# A minibinder against a Negativicutes acylphosphatase

The surface covered in this study belongs to an acylphosphatase from Negativicutes. It comprises a glycine-rich loop, the helix that follows, a second loop bearing aromatic side chains, and the final tyrosine of the sequence shown. The binder has 66 residues in three helices. All structures and binding effects here are computed and still need experimental testing.

Target sequence: MADLVRYFGTATGRVQGVGFRMFVQQNALELGITGWVKNMDDGTVTMEVQGTQEAIDRLEEVIRQGNYFIKVQSFGLEVRDVIAMERRFDIRY

Starting binder: EQSIEQSIKFMLAEFPQEIKEAKNPEEAVEIAKEYIEDFKEYGISEEELESFKRAVIKELIKFLSQ

Predicted complex (target, then binder):
Amino acid sequence: MADLVRYFGTATGRVQGVGFRMFVQQNALELGITGWVKNMDDGTVTMEVQGTQEAIDRLEEVIRQGNYFIKVQSFGLEVRDVIAMERRFDIRY
Amino acid sequence: EQSIEQSIKFMLAEFPQEIKEAKNPEEAVEIAKEYIEDFKEYGISEEELESFKRAVIKELIKFLSQ
Repeated sequence: MADLVRYFGTATGRVQGVGFRMFVQQNALELGITGWVKNMDDGTVTMEVQGTQEAIDRLEEVIRQGNYFIKVQSFGLEVRDVIAMERRFDIRY
Repeated sequence: EQSIEQSIKFMLAEFPQEIKEAKNPEEAVEIAKEYIEDFKEYGISEEELESFKRAVIKELIKFLSQ
């Protein structure tokens, strides 16, 4: 089995009201990453992402690249404990 | 790298999910207004803005009609 790692992530910039959570979810699902993503009241977006280190590195690259409306100013990851049997990537409210 | 059409698609996919969490119809309307105002600020054509507005309003009416 590939080794799983988990991170807590925080994104700043133009990341709310621009489809960012759906963007993260679609890319996470394509990469086999599980976890969640949520808009915060302070204008940031937080997430937890679990998968192989390679998949998470790719997701970070995609997040920092953004798109026409998504403009990430900063993105940070903090290690967290792996969660057993997680199979979904959910948008939280 | 991604097209403007894909970017719009992500915004429109997110909107229905956000209004499902609205506590009342007024909150759902406020969310819709915010989406339209934010989209307007990106400097997209009037044609795209009208298309976006119609899509948001369609989803709002669908939600409120349940």

The starting binder has no reliably predicted position on the target. Substitutions always refer to the binder, and each set is made on the best design so far, initially this starting sequence.

## Design 1

Applied to the starting binder, S7V + Q17L + E21F is predicted to disfavor binding. All three replace polar side chains on helix 1 with hydrophobic ones. Neither sequence docks convincingly, so there are no contacts to explain the decline. The starting binder is retained.

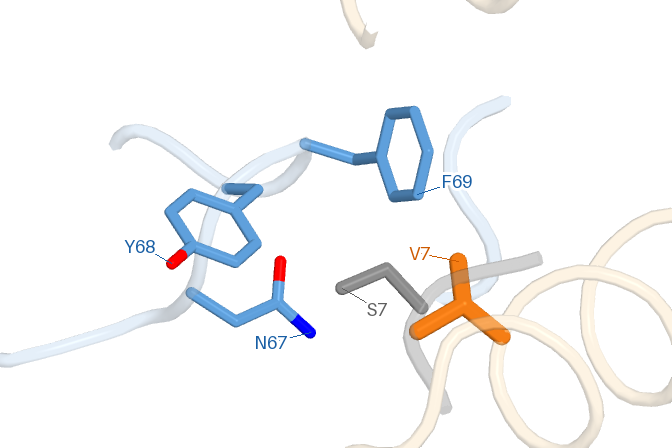
S7V near target N67, Y68 and F69, with the old side chain gray, the new one orange and target residues blue. The close-ups each come from a single predicted structure, whose polar contacts are dashed; the discussion ignores those that don't recur across predictions.

## Design 2

Two changes are made to the binder: S3Y + D38N. The predicted outcome for binding is a large improvement, and both are carried forward.

A well-defined complex appears. On helix 1, binder Y3 lies against target N67 and Y68 and hydrogen-bonds to their backbone. On helix 2, binder N38 touches target V18 and hydrogen-bonds to the backbone of target G17, while its own backbone bonds to target R14. The pair plausibly anchors the binder to both loops, though their separate contributions are unknown.

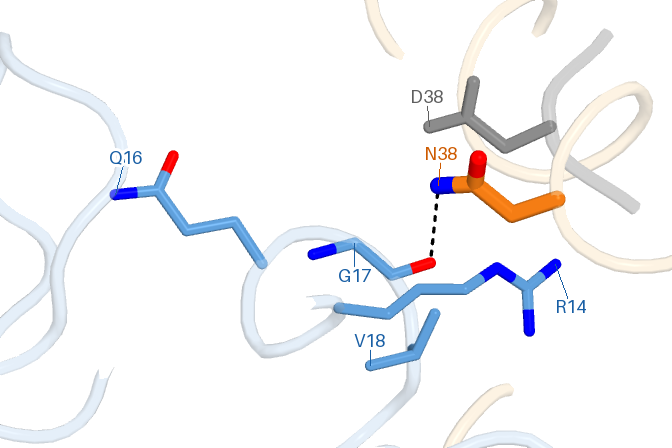
D38N beside target R14, Q16, G17 and V18.

## Design 3

With S7G + K62E, the binder is predicted to hold more loosely than the best design so far. Binder S7 on helix 1 had nestled against target N67, Y68 and F69, hydrogen-bonding to N67 and the Y68 backbone. Glycine keeps only a faint touch, and binder Y3 loses its hydrogen bonds too. New contacts from binder Y42 evidently do not compensate. Position 62 on helix 3 has no lasting target contact, so the missing serine is the likelier cause.

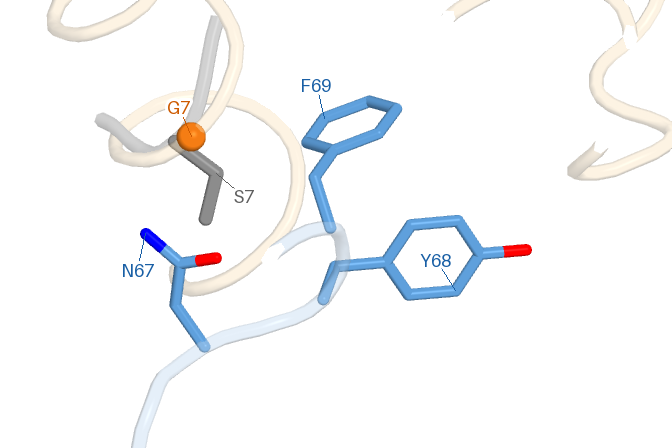
S7G beside target N67, Y68 and F69.

## Design 4

Applied to the best design so far, F10Y + E18A + E21H is predicted to favor binding, and all three helix 1 substitutions are kept.

Binder Y10 covers target G19, M22, F23 and Q26 as phenylalanine did, and binder H21 inherits the contact with target Y93. Binder A18 gives up a salt bridge to target R21. Elsewhere, binder E34 meets target G17 and binder N38 gains a hydrogen bond to the backbone of target Q16. Better seating of helix 2 may explain the gain, but no single substitution can be credited.

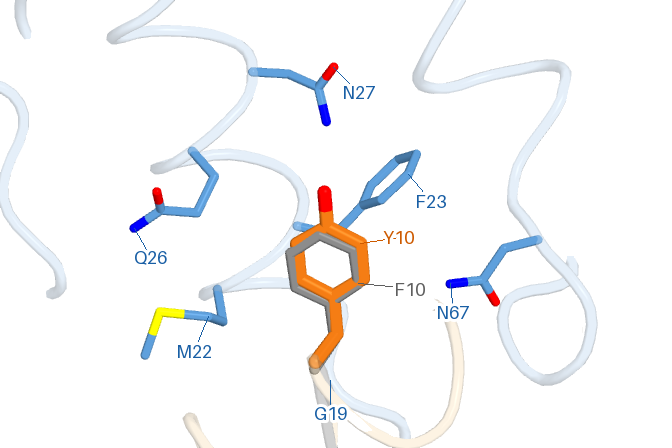
F10Y among target G19, M22, F23, Q26, N27 and N67.

## Design 5

The binder receives M11Q + Y35T. The predicted outcome is a steep decline in binding, with no dependable docking arrangement. Binder M11 on helix 1 had spanned target V18 and F69, and binder Y35 on helix 2 had rested on target G17. A polar amide probably suits that hydrophobic pair poorly, and threonine offers far less surface than a ring.

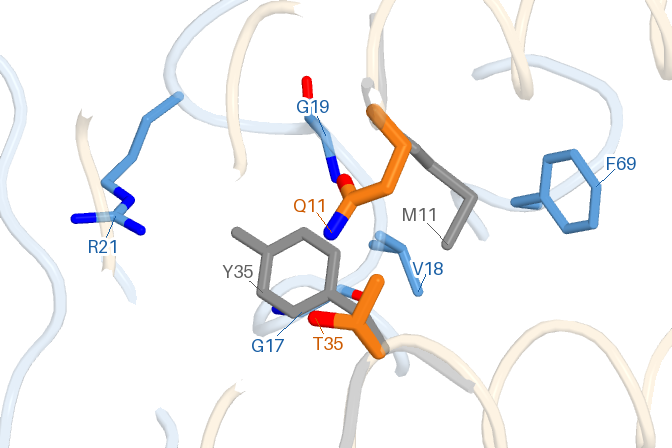
M11Q + Y35T laid onto the earlier design's pose, with target G17, V18, G19, R21 and F69.

## Design 6

With E1D + Y42A + I57L, the binder is expected to bind more tightly, and this becomes the best design so far.

Binder A42 on helix 2 preserves the backbone hydrogen bond to target Y68 and now also fits against Y68 and F69. A methyl group may let the helix approach these rings more comfortably than tyrosine did. Positions 1 and 57 make no persistent target contact, although indirect contributions remain possible.

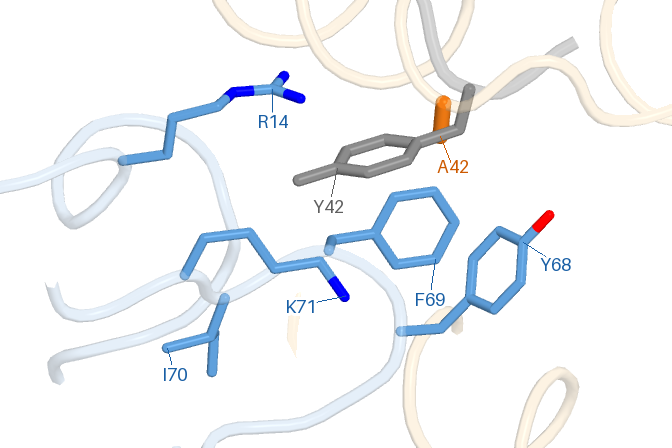
Y42A beside target R14, Y68, F69, I70 and K71.

## Design 7

Applied to the best design so far, I8V + A18M + E34D is predicted to disfavor binding. Binder V8 still meets target F69, and M18 only grazes the target, but the shorter D34 no longer reaches target G17. Binder E14 loses its close fit against target R21 and its hydrogen bond to the M22 backbone, while binder N38 loses its bond to target Q16. These neighboring losses may account for the decline.

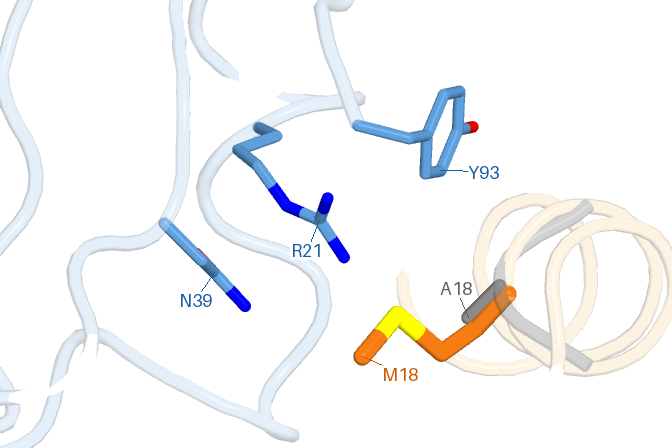
A18M near target R21, N39 and Y93.

## Design 8

Three changes are made: Y3F + E14A + F39H. Predicted binding falls sharply, and the binder's placement becomes uncertain.

Binder E14 on helix 1 had hydrogen-bonded to the backbone of target G19, F20, R21 and M22 and formed a salt bridge with R21. This is the start of a target helix, where exposed backbone NH groups welcome a negative charge. Alanine cannot engage them. Binder F3 also lacks the tyrosine hydroxyl, and H39 puts a more polar ring where phenylalanine met target F69, so the blame may be shared.

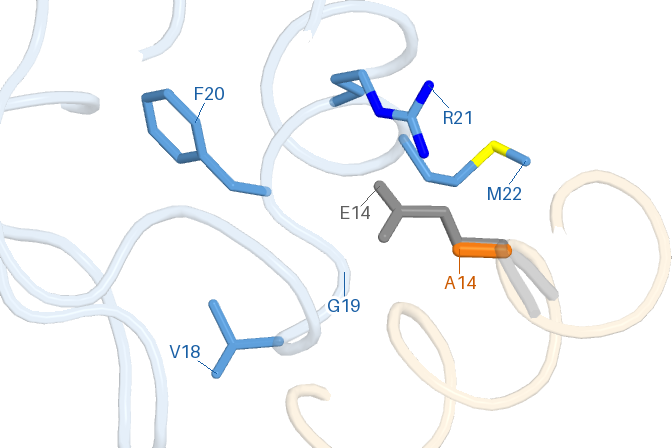
E14A beside target V18, G19, F20, R21 and M22.

## Design 9

With I4Y + E34W + F39W, the modelled binding is much weaker than that of the best design so far. Binder Y4 adds target F69 to its contact with Y68, and W34 adds target Q16 to G17. Binder W39, however, leaves target F69 and hydrogen-bonds to the G17 backbone. Binder N38 loses its bonds to target Q16 and G17, and binder E14 its bond to M22. The larger rings appear to gain surface by disturbing the hydrogen-bond network.

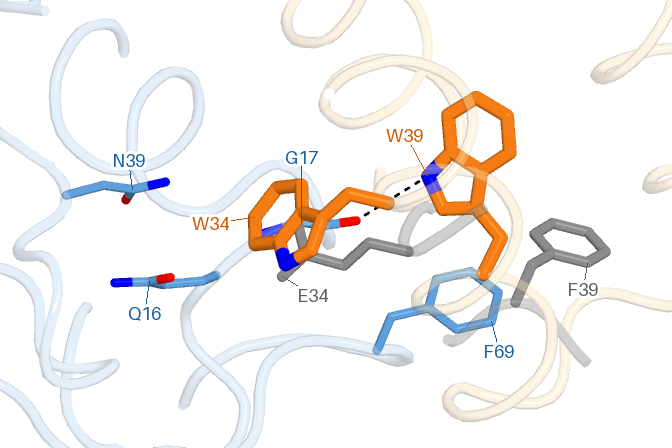
E34W + F39W with target Q16, G17, N39 and F69.

## Design 10

Applied to the best design so far, M11K + E34Q + I44P is predicted to disfavor binding strongly. No trustworthy complex emerges. Binder K11 would bring a charge between target V18 and F69. Proline may reshape the binder loop where I44 leaned on target Y68 and F69. Either seems more disruptive than exchanging acid for amide at binder position 34.

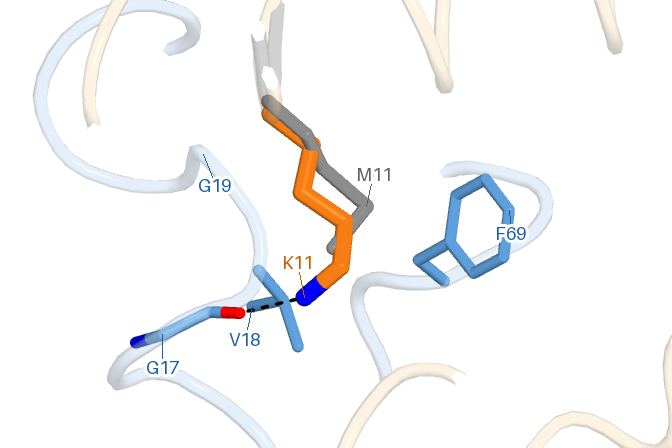
M11K near target G17, V18, G19 and F69.

## Design 11

The binder receives M11L + Y35D. The predicted outcome is a large decline in binding, again without a settled position on the target. Leucine is hydrophobic, but its branched shape may not reproduce methionine's reach to target V18 and F69. Aspartate also removes the binder ring covering target G17, so leucine cannot be judged alone.

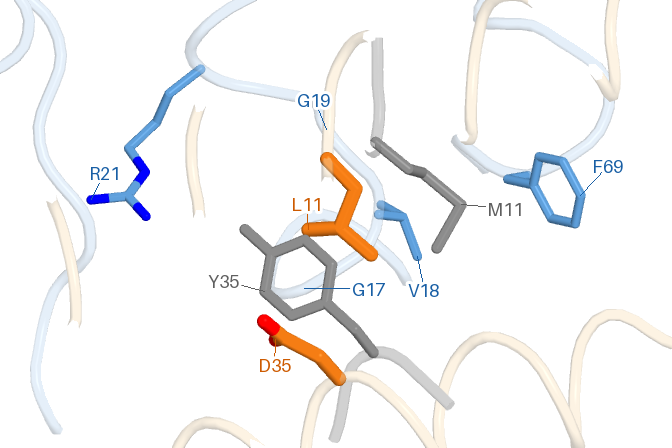
M11L + Y35D with target G17, V18, G19, R21 and F69.

## Design 12

With E14Q + E34H, predicted binding is far looser, and the docking is unreliable. Glutamine is about the size of binder E14 but lacks the charge that suits the target's backbone NH groups and R21. This suggests that shape alone is insufficient, although the substitution at binder position 34, beside target G17, may contribute.

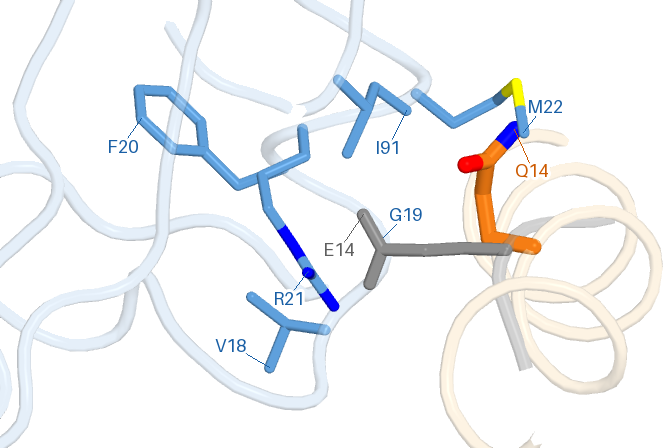
E14Q laid onto the earlier design's pose, with target V18, G19, F20, R21, M22 and I91.

## Design 13

Applied to the best design so far, Y35K + I44D is predicted to weaken binding greatly. Binder K35 still reaches target G17, but D44 loses target F69 and only brushes Y68. Binder E14 also loses its hydrogen bonds to target F20 and M22. A short, charged side chain is probably a poor partner for the aromatic pair, and lysine may support the interface less well than tyrosine.

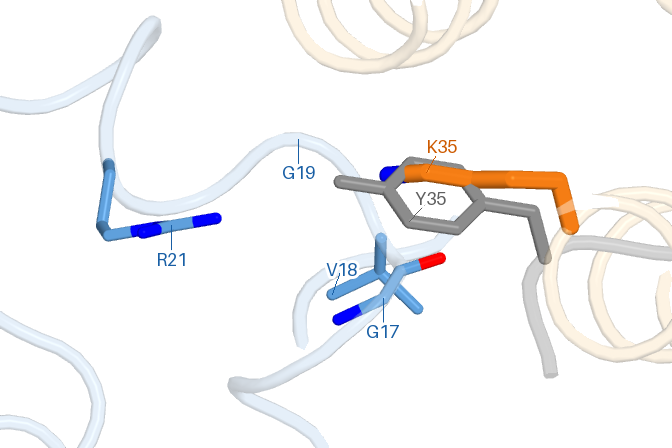
Y35K near target G17, V18, G19 and R21.

## Design 14

Three changes are made: Y3F + E14V + A18M. The predicted outcome for binding is a decline. Binder F3 stays against target N67 and Y68 without hydrogen-bonding to them. Binder V14 touches only target M22, forfeiting the glutamate's whole polar network.

The binder shifts: its M18 meets target G17 and M22, and its Y10 hydrogen-bonds to the backbone of target G19 and F23 while leaving M22 and Q26. This alternative fit may explain why the loss is milder than in design 8.

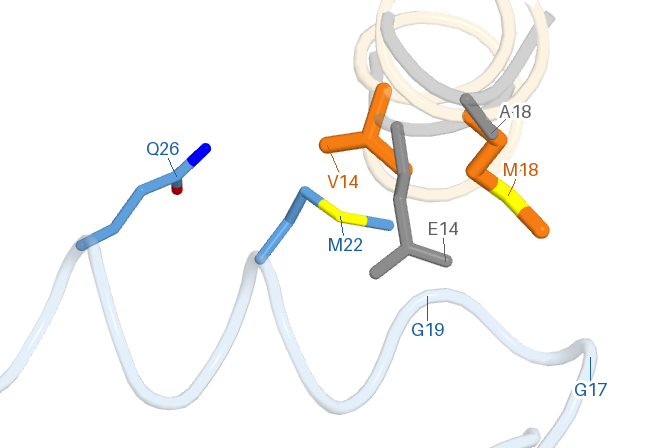
E14V + A18M, with the old binder laid onto the new pose, beside target G17, G19, M22 and Q26.

## Design 15

With Y3P + S7L + N38S, the binder is expected to bind far more weakly, and no credible pose remains. Hydrogen-bonding groups change at both target loops at once. Proline removes the ring and hydroxyl that met target N67 and Y68, leucine probably crowds the space serine occupied, and binder S38 may be too short to link target R14, Q16 and G17.

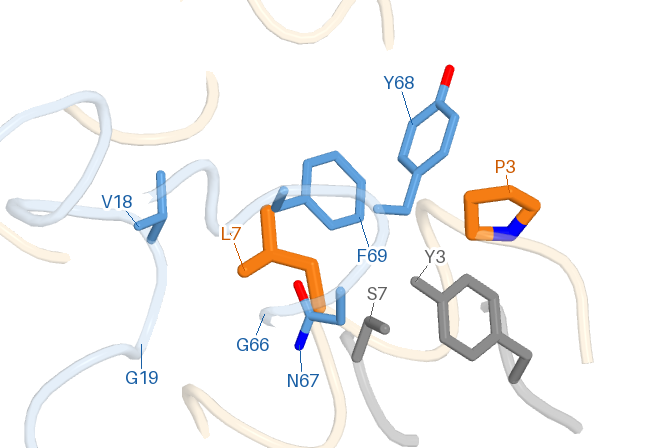
S7L + Y3P with target V18, G19, G66, N67, Y68 and F69.

## Design 16

Applied to the best design so far, I8L + A42V + I44F is predicted to disfavor binding. Binder L8 still touches target F69. Binder V42 retains both aromatic contacts but loses the backbone hydrogen bond to target Y68, and F44 meets only F69. Binder F39 also parts from target F69, and binder Y3 loses its bond to N67. Hydrophobic character is preserved throughout, which points to poorer shape complementarity.

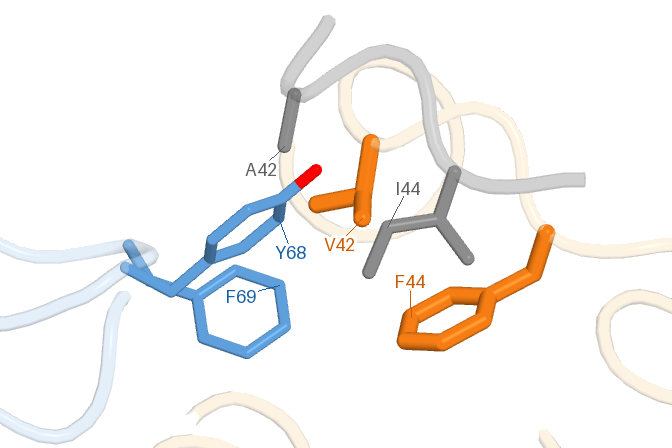
A42V + I44F against target Y68 and F69.

## Design 17

The binder receives S7D + E14Q + I44F. The predicted outcome is a severe decline in binding, with no clear placement on the target. Aspartate brings a charge into the serine's close fit with target N67, Y68 and F69. The other two substitutions have each appeared in a design with weaker predicted binding, so its own cost is unresolved.

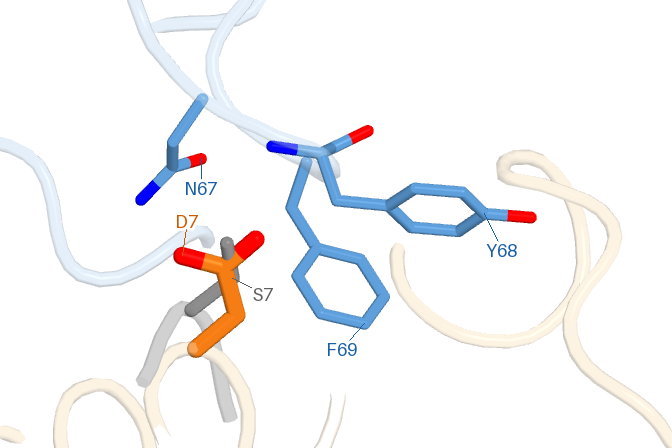
S7D laid onto the earlier design's pose, with target N67, Y68 and F69.

## Design 18

With E14G + E34M + Y35L, computed binding is much looser than for the best design so far. Binder G14 merely skims target M22. Binder M34 loses steady contact with the target, and L35 hardly reaches G17. The hydrogen bonds from binder N38 to target Q16 and binder A42 to target Y68 also disappear. Both helices seem to lose their hold around the glycine-rich loop.

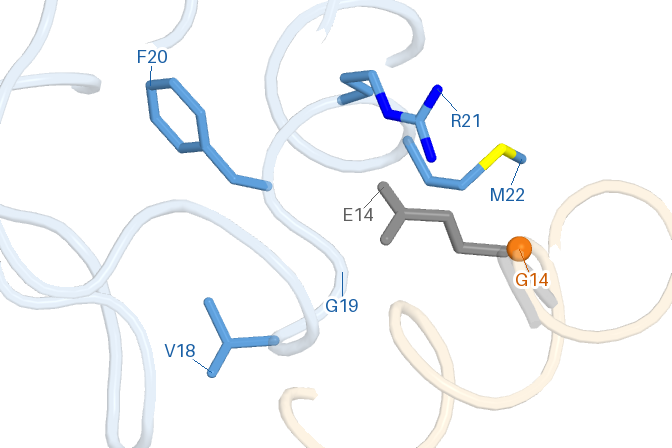
E14G beside target V18, G19, F20, R21 and M22.

## Design 19

Applied to the best design so far, E14S + E34R + F39Y is predicted to disfavor binding strongly. Binder R34 gains a hydrogen bond to target Q16, and Y39 keeps the contact with target F69. Binder S14 touches only target M22, with neither backbone hydrogen bonds nor a salt bridge. The short, neutral serine is the likeliest cause, and the new bond does not appear to offset it.

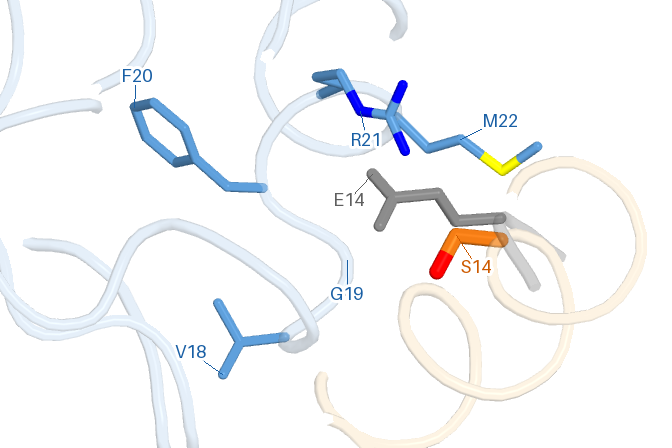
E14S beside target V18, G19, F20, R21 and M22.

## What the target wants from a binder

Design 6 is the best overall, with a confidently modelled interface and far better predicted binding than the start. It carries E1D + S3Y + F10Y + E18A + E21H + D38N + Y42A + I57L.

Final binder: DQYIEQSIKYMLAEFPQAIKHAKNPEEAVEIAKEYIENFKEAGISEEELESFKRAVLKELIKFLSQ

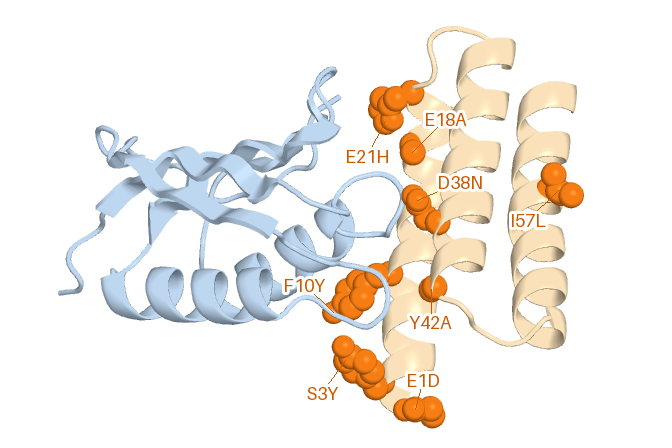
The final complex, with the target pale blue, the binder pale orange and side chains that differ from the start as orange spheres.

The predictions favor glutamate at binder position 14, facing the backbone of target G19 to M22 and pairing with R21. Every design replacing it fares worse, although always alongside other substitutions. Nearby, they favor binder N38 bonding to target R14, Q16 and G17, with binder E41 forming a salt bridge to R14. Binder E34 and Y35 cover target G17, and an aromatic ring at binder position 10 lies along the target helix.

At the aromatic loop, the predictions favor binder Y3 and the small, polar S7 for hydrogen bonds to target N67 and Y68. Binder I4, I8, F39, A42 and I44 form a fitted hydrophobic surface around target Y68 and F69, and the flexible binder M11 bridges F69 and V18.

They disfavor designs that remove the charge at binder position 14, place charged or polar groups at 11 or 44, lose the ring at 35, or add bulk at 7, 39 or 44. Extra contacts offer little predicted benefit when the hydrogen bonds to the target's backbone are lost.